# Designing an antibody Fv against a RelE/ParE family protein

The target is a RelE/ParE family plasmid stabilization system protein from Actinobacillus.

Target sequence: MLPKTIIYTPQAQRNLIEIAHNIVDFAGLESAIKVIGYIRKSVNLLAEFPEMGVQGIVKGTREIYPRRYRVVYKETEQNIIIITIMHGKRLYPR

Starting Fv, numbered sequentially along its heavy and light chains: VH: EVQLVQSGAEVKKPGSSVKVSCKASGGIVDDDIYSWVRQAPGQGLEWMGGIFPILDTTNYAQKFQGRVTITADESTSTAYMELSSLRSEDTAVYYCARYDIDIGYRESWGQGTLVTVSS VL: NFMLTQPHSVSESPGKTVTISCTRSSGSITSSYVYWYQQRPGSAPTTVIYRYTERASGVPDRFSGSIDSSSNSASLTISGLKTEDEADYYCQSADKSRADLVFGGGTKLTVL

Predicted starting complex, target first:
């Protein structure tokens, strides 16, 4: 079976940028690159293992928790759509 | 809310070292940043360095590189700052602070620890 | 590294407006966010403004932050001054490549 294509929504892209900026301001660029890298590596596994995440709080979604971040995604026929990324301490879905 | 409780005031001689502790009531949160800031009497704030426990990385202000060591012990919920080769100009109140990287500003500060360096 | 320069002291009467400047010595003020802290006598600092302009939770809307690229500076403005605003104020920014945090020298605000 062919791996699915990972697509980050504009919201998920903005979420990654915000996470990087918060880390850069307090721990520097190298630390931000490492944390973002952990998140991206975990997301990339979904291309081959789309069901590895737990059942999401929002119906039709699944979630993984790299480095305590919540990554909310959904699977389509050809894609893995990364909907939102937030720190696990944040209230969700709100 | 996380509370940070620091060790008590210390009087030290020049050339010695001091190790200040900072106990976090909610434990060391490995994805927060723990920093040390000092303030000499009548002076401003001076950042000394910090630790990011999830990556086990430390960053030190260049002024203190080689004299300061910052650590965190998750088993005792305590961060530490050790400053060596003390001089009279190291007399200051030393604060620990925790920064919530998720929000980017929400912080907790310890009550401060006065370190006096005198002969 | 760069320095952040603040006036040593400012004073103003209750009800008036004060602006505290924070000038960056090298590199652009826009390259890293500026944070503002308030420190009352005998207390640890607290954040009043983050990311140039955002008020921390619980901070009155009479506190505002701004930047000016042409003067390479950030500013904290306090309108409707109250005696409780009497404190030391510090700006802070980061050298994003070195993870160095830099504080300004601090400004003593007196409310007469």

All structures and effects on binding here are computed, not measured, and reflect a prediction model's judgment of the interface.

## The loops around target Asn22 to Gly28

What happens when heavy T57D is combined with light A94Y, A99L and L101K?

Predicted binding is much weaker. Originally, light Ala94 rests against target Asp25, while the other replaced residues only graze the target. The model cannot place the new design reliably, so crowding by the larger light-chain residues is only a guess. The starting Fv remains the incumbent, the best design so far.

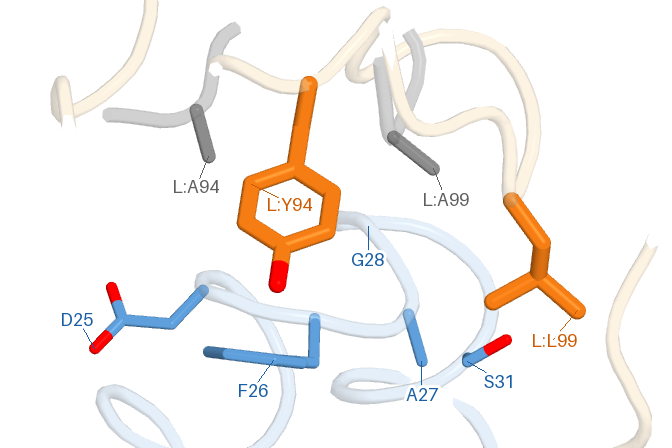
Light A94Y and A99L near target Asp25 to Gly28, with old side chains gray, new ones orange and target residues blue. Here and below, any dashes link polar atoms that lie close in one sampled model; the text follows the consensus of the predictions, so the two can differ.

How does heavy I101T fare alongside light R51K and L101F?

This design is predicted to bind far more weakly. In the incumbent, heavy Ile101 makes a backbone hydrogen bond to target Asn22, and light Arg51 bonds to that asparagine and forms a salt bridge with target Glu18. Lysine may not reproduce arginine's reach, but there is no dependable structure to check.

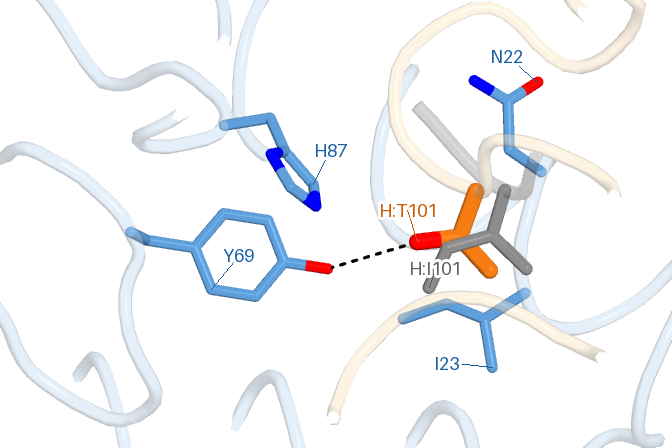
Heavy I101T beside target Asn22, Ile23, Tyr69 and His87.

What about heavy I33L and F52I with light Y33H?

The predicted effect is strongly negative. Heavy Ile33 normally meets target Phe26 and Ala27, heavy Phe52 covers target Ala27, Ser31 and Val35, and light Tyr33 lies against target Asp25. The new arrangement is uncertain, though the heavy substitutions stay hydrophobic, so shape may matter here.

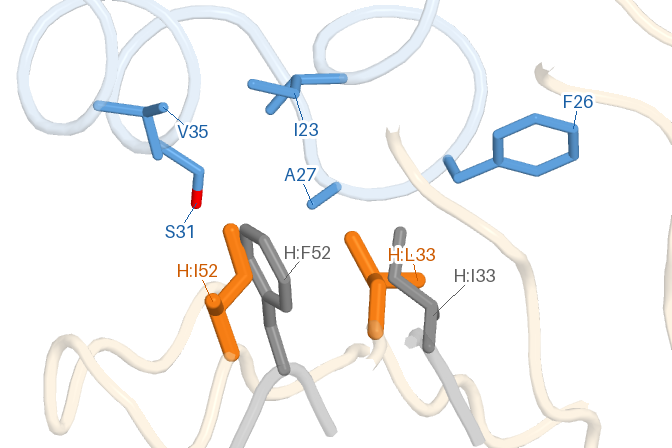
Heavy F52I and I33L among target Ile23, Phe26, Ala27, Ser31 and Val35.

What do the aromatic substitutions heavy I33F and light L101Y do?

By the model, they make binding much less likely. Rings replace an isoleucine touching target Phe26 and Ala27 and a leucine skimming target Asp25. They may be too bulky, although no trustworthy complex emerges to show it.

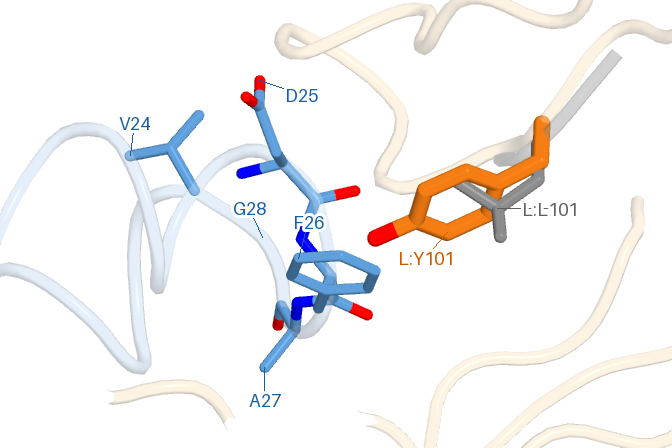
Light L101Y alongside target Val24 to Gly28.

## The target's basic patch and neighboring helices

How do heavy I54D and G104P with light L101V compare?

They are predicted to be harmful, and their contacts are unresolved. Heavy Ile54 had leaned on target Arg67 and made a backbone hydrogen bond to it; the other positions had only marginal contact. Aspartate offers a complementary charge but less nonpolar surface, and proline could distort heavy CDR3.

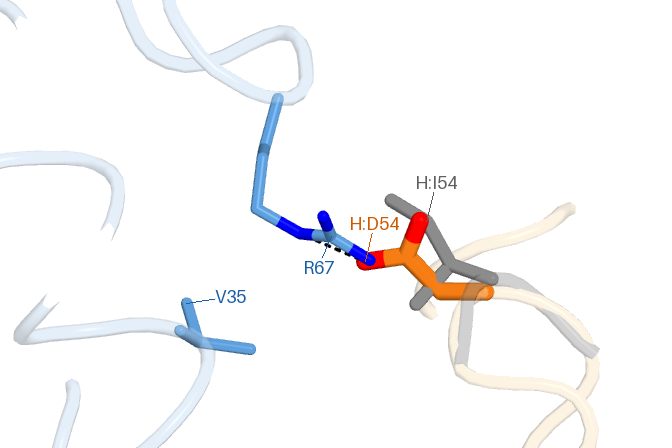
Heavy I54D near target Val35 and Arg67.

What follows from heavy D32Y and D102Y with light R51L and K96F?

Predicted binding falls sharply, with no convincing placement. The incumbent has salt bridges from heavy Asp32 to target Lys89, heavy Asp102 to target Arg90, and light Arg51 to target Glu18, while light Lys96 touches target Val24. Uncharged replacements cannot keep those bridges, a plausible cause.

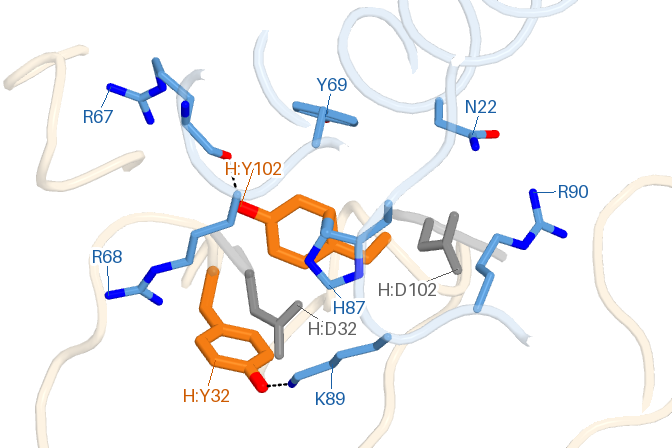
Heavy D102Y and D32Y with target residues including His87, Lys89 and Arg90.

And heavy I33M paired with heavy N59Y?

The pair is predicted to be very harmful. Heavy Ile33 sits against target Phe26 and Ala27, and heavy Asn59 just brushes that alanine. Flexible methionine or bulky tyrosine may fit poorly, but the modelled complex is too uncertain to tell.

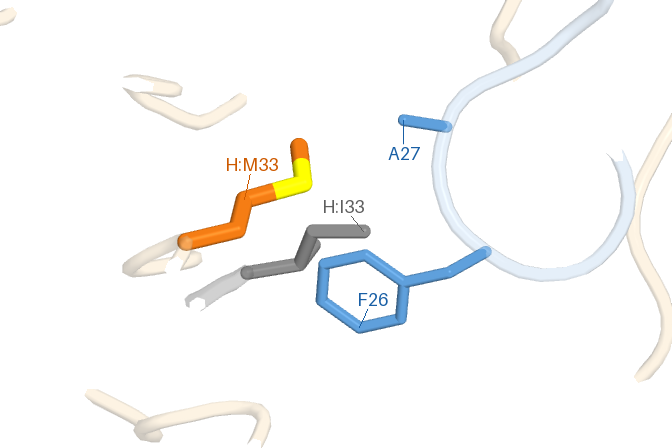
Heavy I33M next to target Phe26 and Ala27.

## Heavy CDR3 and the adjoining light loops

What is the effect of heavy Y99V and I101L?

The design is predicted to bind more tightly and becomes the incumbent. Heavy Val99 keeps the contact with target Phe26, which heavy Arg106 now also reaches. Heavy Leu101 retains the backbone hydrogen bond to target Asn22 and adds packing against target Asn22 and Ile23. Together, the substitutions seem to fit this helix more closely.

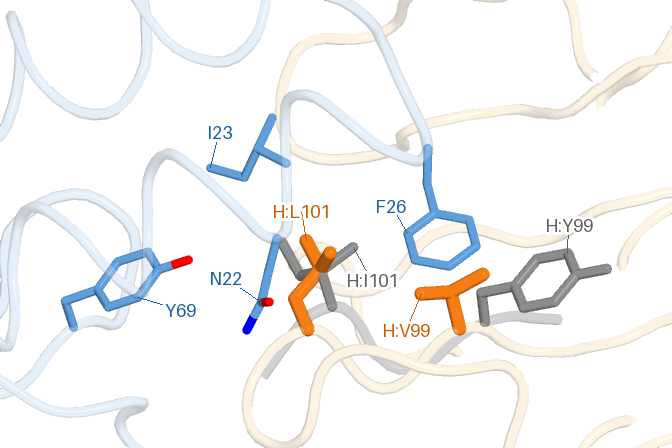
Heavy I101L and Y99V with target Asn22, Ile23, Phe26 and Tyr69.

Where do heavy D102S and I103L with light A99G lead?

Predicted binding is stronger, and all three carry forward. Heavy Ser102 gives up the salt bridge to target Arg90 but touches target Lys89 as well as His87 and Arg90. Heavy Leu103 and light Gly99 make no lasting contact, and heavy Asp31 loses its packing with target His87. These contacts do not readily explain the gain.

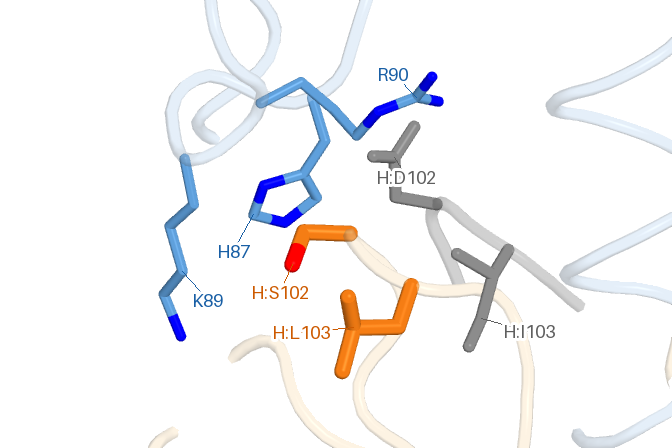
Heavy D102S and I103L near target His87, Lys89 and Arg90.

What do light Y35F and R51Q change?

The predicted effect is negative. Light Phe35 still lies against target Asp25 and Phe26 but lacks the hydroxyl that bonded to the aspartate. Light Gln51 trades the salt bridge with target Glu18 for a hydrogen bond to target Asn22, and heavy Ser102 leaves target Arg90. The target's acidic residues probably miss their polar partners.

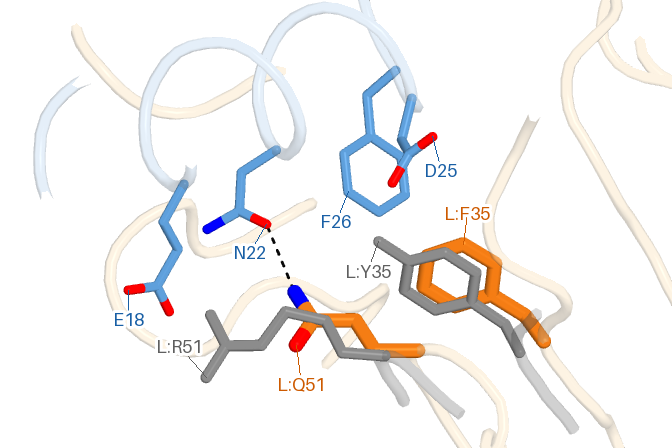
Light Y35F and R51Q beside target Glu18, Asn22, Asp25 and Phe26.

How does the design with heavy I28F and R106I do?

It is more likely to bind, by the model, and takes over as incumbent. Heavy position 28 has no persistent contact before or after, while heavy Ile106 meets target Phe26 as arginine did. A nonpolar neighbor may suit that ring better, though neither substitution is tested alone.

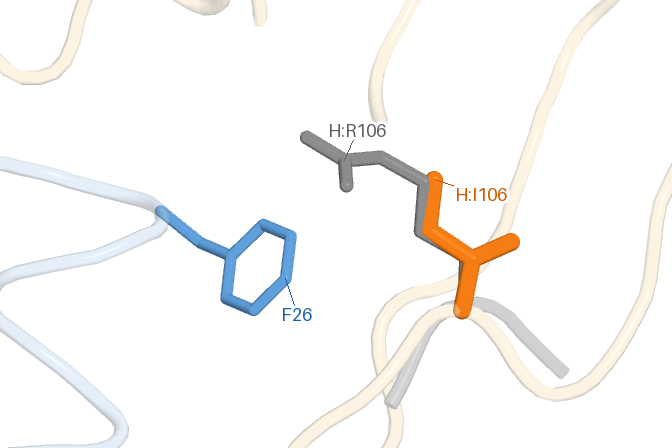
Heavy R106I next to target Phe26.

## The rim at target Ser31, Lys34 and Arg68

What comes of heavy D30E, L55M, V99I and I106L?

Predicted binding is far weaker, conservative as they look. Heavy Glu30 keeps the salt bridge to target Arg68, and heavy Ile99 and Leu106 stay on target Phe26. Heavy Met55 holds target Lys34 and Val35 but loses target Ser31, which bonds to heavy Thr57. Such modest shifts leave the large drop unexplained.

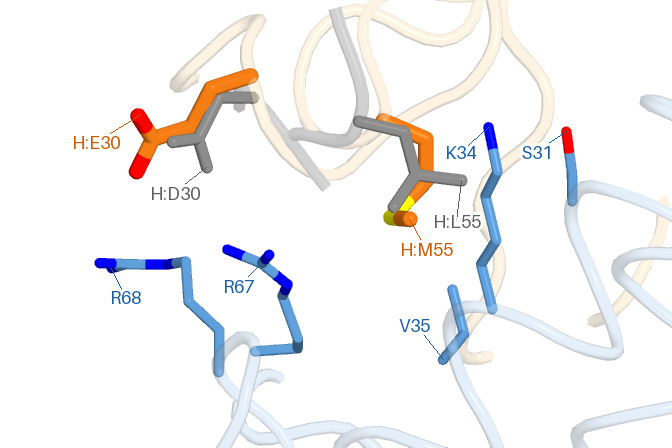
Heavy L55M and D30E with target Ser31, Lys34, Val35, Arg67 and Arg68.

What if heavy V29I and T57D join light K96V and S97T?

The predicted effect is positive, making this the incumbent. Where threonine hardly reached the target, heavy Asp57 forms a hydrogen bond to target Ser31 and a salt bridge with target Lys34. That pairing plausibly helps, although T57D also appeared, with different companions, in the much poorer first design.

Light Val96 preserves the contact with target Val24 and the backbone bond to target Leu29, and light Thr97 stays peripheral. Heavy position 29 releases target Lys89, while target Arg68 gains heavy Phe28 as a neighbor and switches its salt bridge from heavy Asp30 to heavy Asp31.

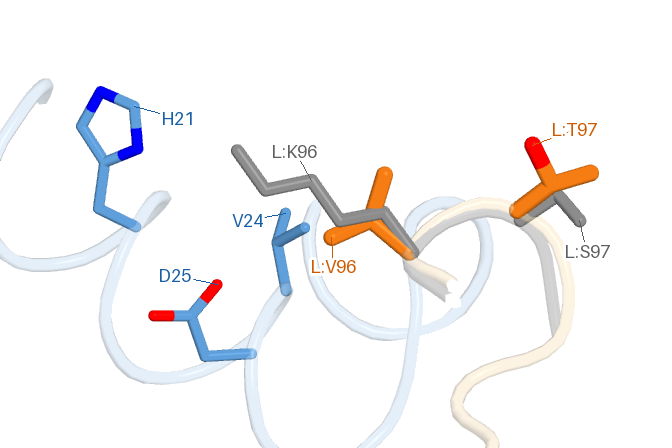
Light K96V and S97T near target His21, Val24 and Asp25.

## The heavy loops at target Phe26 and His87 to Arg90

What results from heavy I33V and S102H?

This design is predicted to bind more weakly. The shorter heavy Val33 keeps target Phe26 but loses target Ala27. Heavy His102 stays on target His87 and exchanges target Lys89 for Arg90, while heavy Asp31 loses packing against target Arg68 and Lys89. Reduced hydrophobic cover or the larger histidine could be responsible.

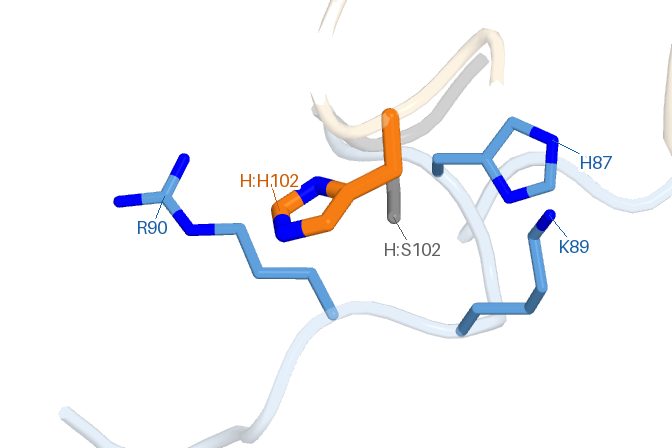
Heavy S102H beside target His87, Lys89 and Arg90.

How does the interface respond to heavy I33K and F52N?

Binding becomes much less likely, by the model. Heavy Lys33 only grazes target Phe26 and Ala27, and heavy Asn52 abandons the surface that phenylalanine covered at target Ile23, Ala27, Ser31 and Val35. Polar side chains appear ill suited to this mostly nonpolar patch.

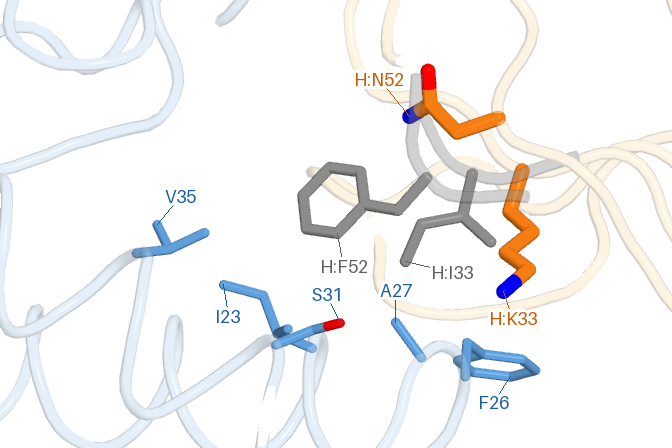
Heavy I33K and F52N among target Ile23, Phe26, Ala27, Ser31 and Val35.

What about heavy D100L with heavy S102Y?

They are predicted to be strongly harmful. Heavy Leu100 loses the salt bridge to target Lys89 and finds no stable replacement. Heavy Tyr102 reaches target Arg90 in addition to His87 and Lys89, but target Arg68 loses heavy Phe28 and returns its salt bridge to heavy Asp30. Extra packing apparently cannot offset the missing charge.

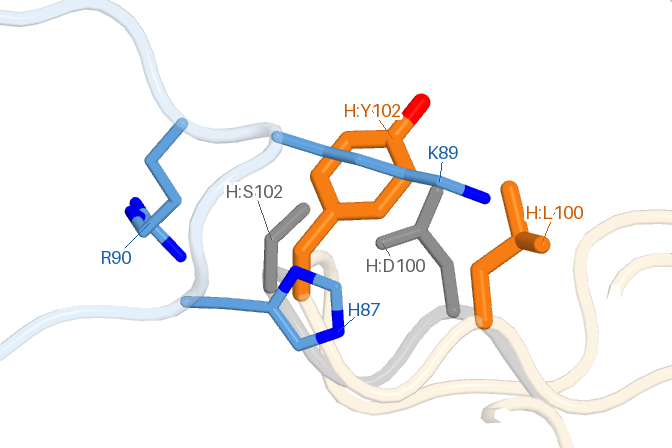
Heavy S102Y and D100L near target His87, Lys89 and Arg90.

What do heavy F28V and D31S with light R98N bring?

They are predicted to be harmless, leaving binding about level, so the incumbent stays. Heavy Val28 scarcely reaches target Arg68, and light Asn98 just brushes target Gly28. Heavy Ser31 keeps the backbone hydrogen bond to target His87 but drops the salt bridge to target Arg68. Heavy Asp30 picks that up, perhaps compensating.

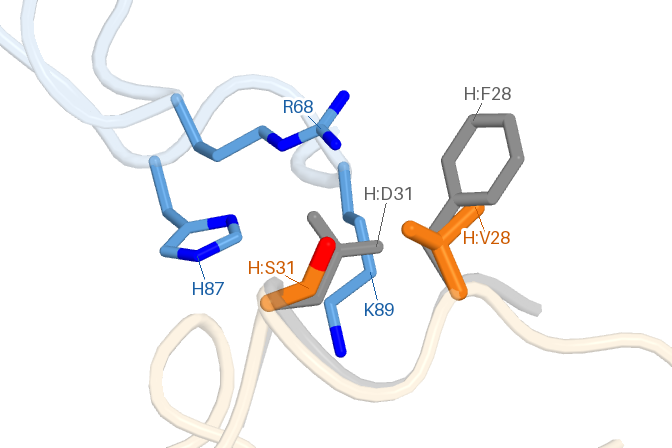
Heavy D31S and F28V with target Arg68, His87 and Lys89.

## The whole interface

The best design overall carries heavy I28F, V29I, T57D, Y99V, I101L, D102S, I103L and R106I, with light K96V, S97T and A99G. It is predicted to bind much more tightly than the start, through a confidently modelled interface.

Its sequence: VH: EVQLVQSGAEVKKPGSSVKVSCKASGGFIDDDIYSWVRQAPGQGLEWMGGIFPILDDTNYAQKFQGRVTITADESTSTAYMELSSLRSEDTAVYYCARVDLSLGYIESWGQGTLVTVSS VL: NFMLTQPHSVSESPGKTVTISCTRSSGSITSSYVYWYQQRPGSAPTTVIYRYTERASGVPDRFSGSIDSSSNSASLTISGLKTEDEADYYCQSADVTRGDLVFGGGTKLTVL

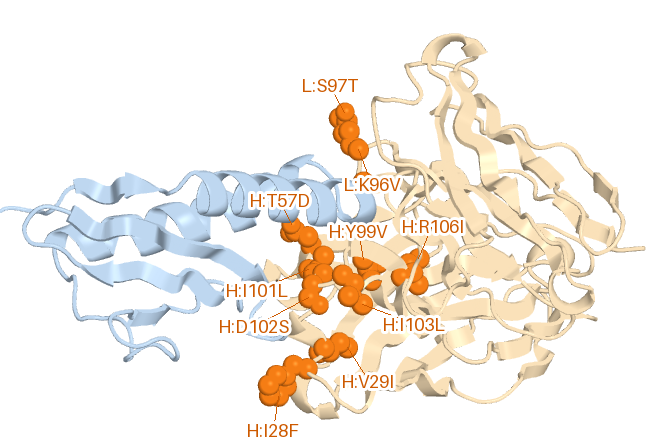
The final complex, with the target pale blue, the binder pale orange and side chains that differ from the start as orange spheres.

The predictions favor a closely fitted nonpolar center: heavy Ile33, Val99 and Ile106 around target Phe26, heavy Leu101 against target Asn22, and heavy Phe52 and Leu55 over target Val35.

Around it, they favor complementary polar groups. Heavy Asp32 and Asp100 meet target Lys89, heavy Asp57 meets target Lys34, and an aspartate at heavy position 30 or 31 serves target Arg68. Light Arg51 pairs with target Glu18, and light Tyr35 offers its hydroxyl to target Asp25. A small serine suits heavy position 102, beside target His87.

The predictions discourage replacing heavy Ile33, heavy Phe52 or light Leu101, putting a ring at heavy position 102, and removing the charged partners of target Lys89 or Glu18. Because every design combines substitutions, each single-position preference remains an inference.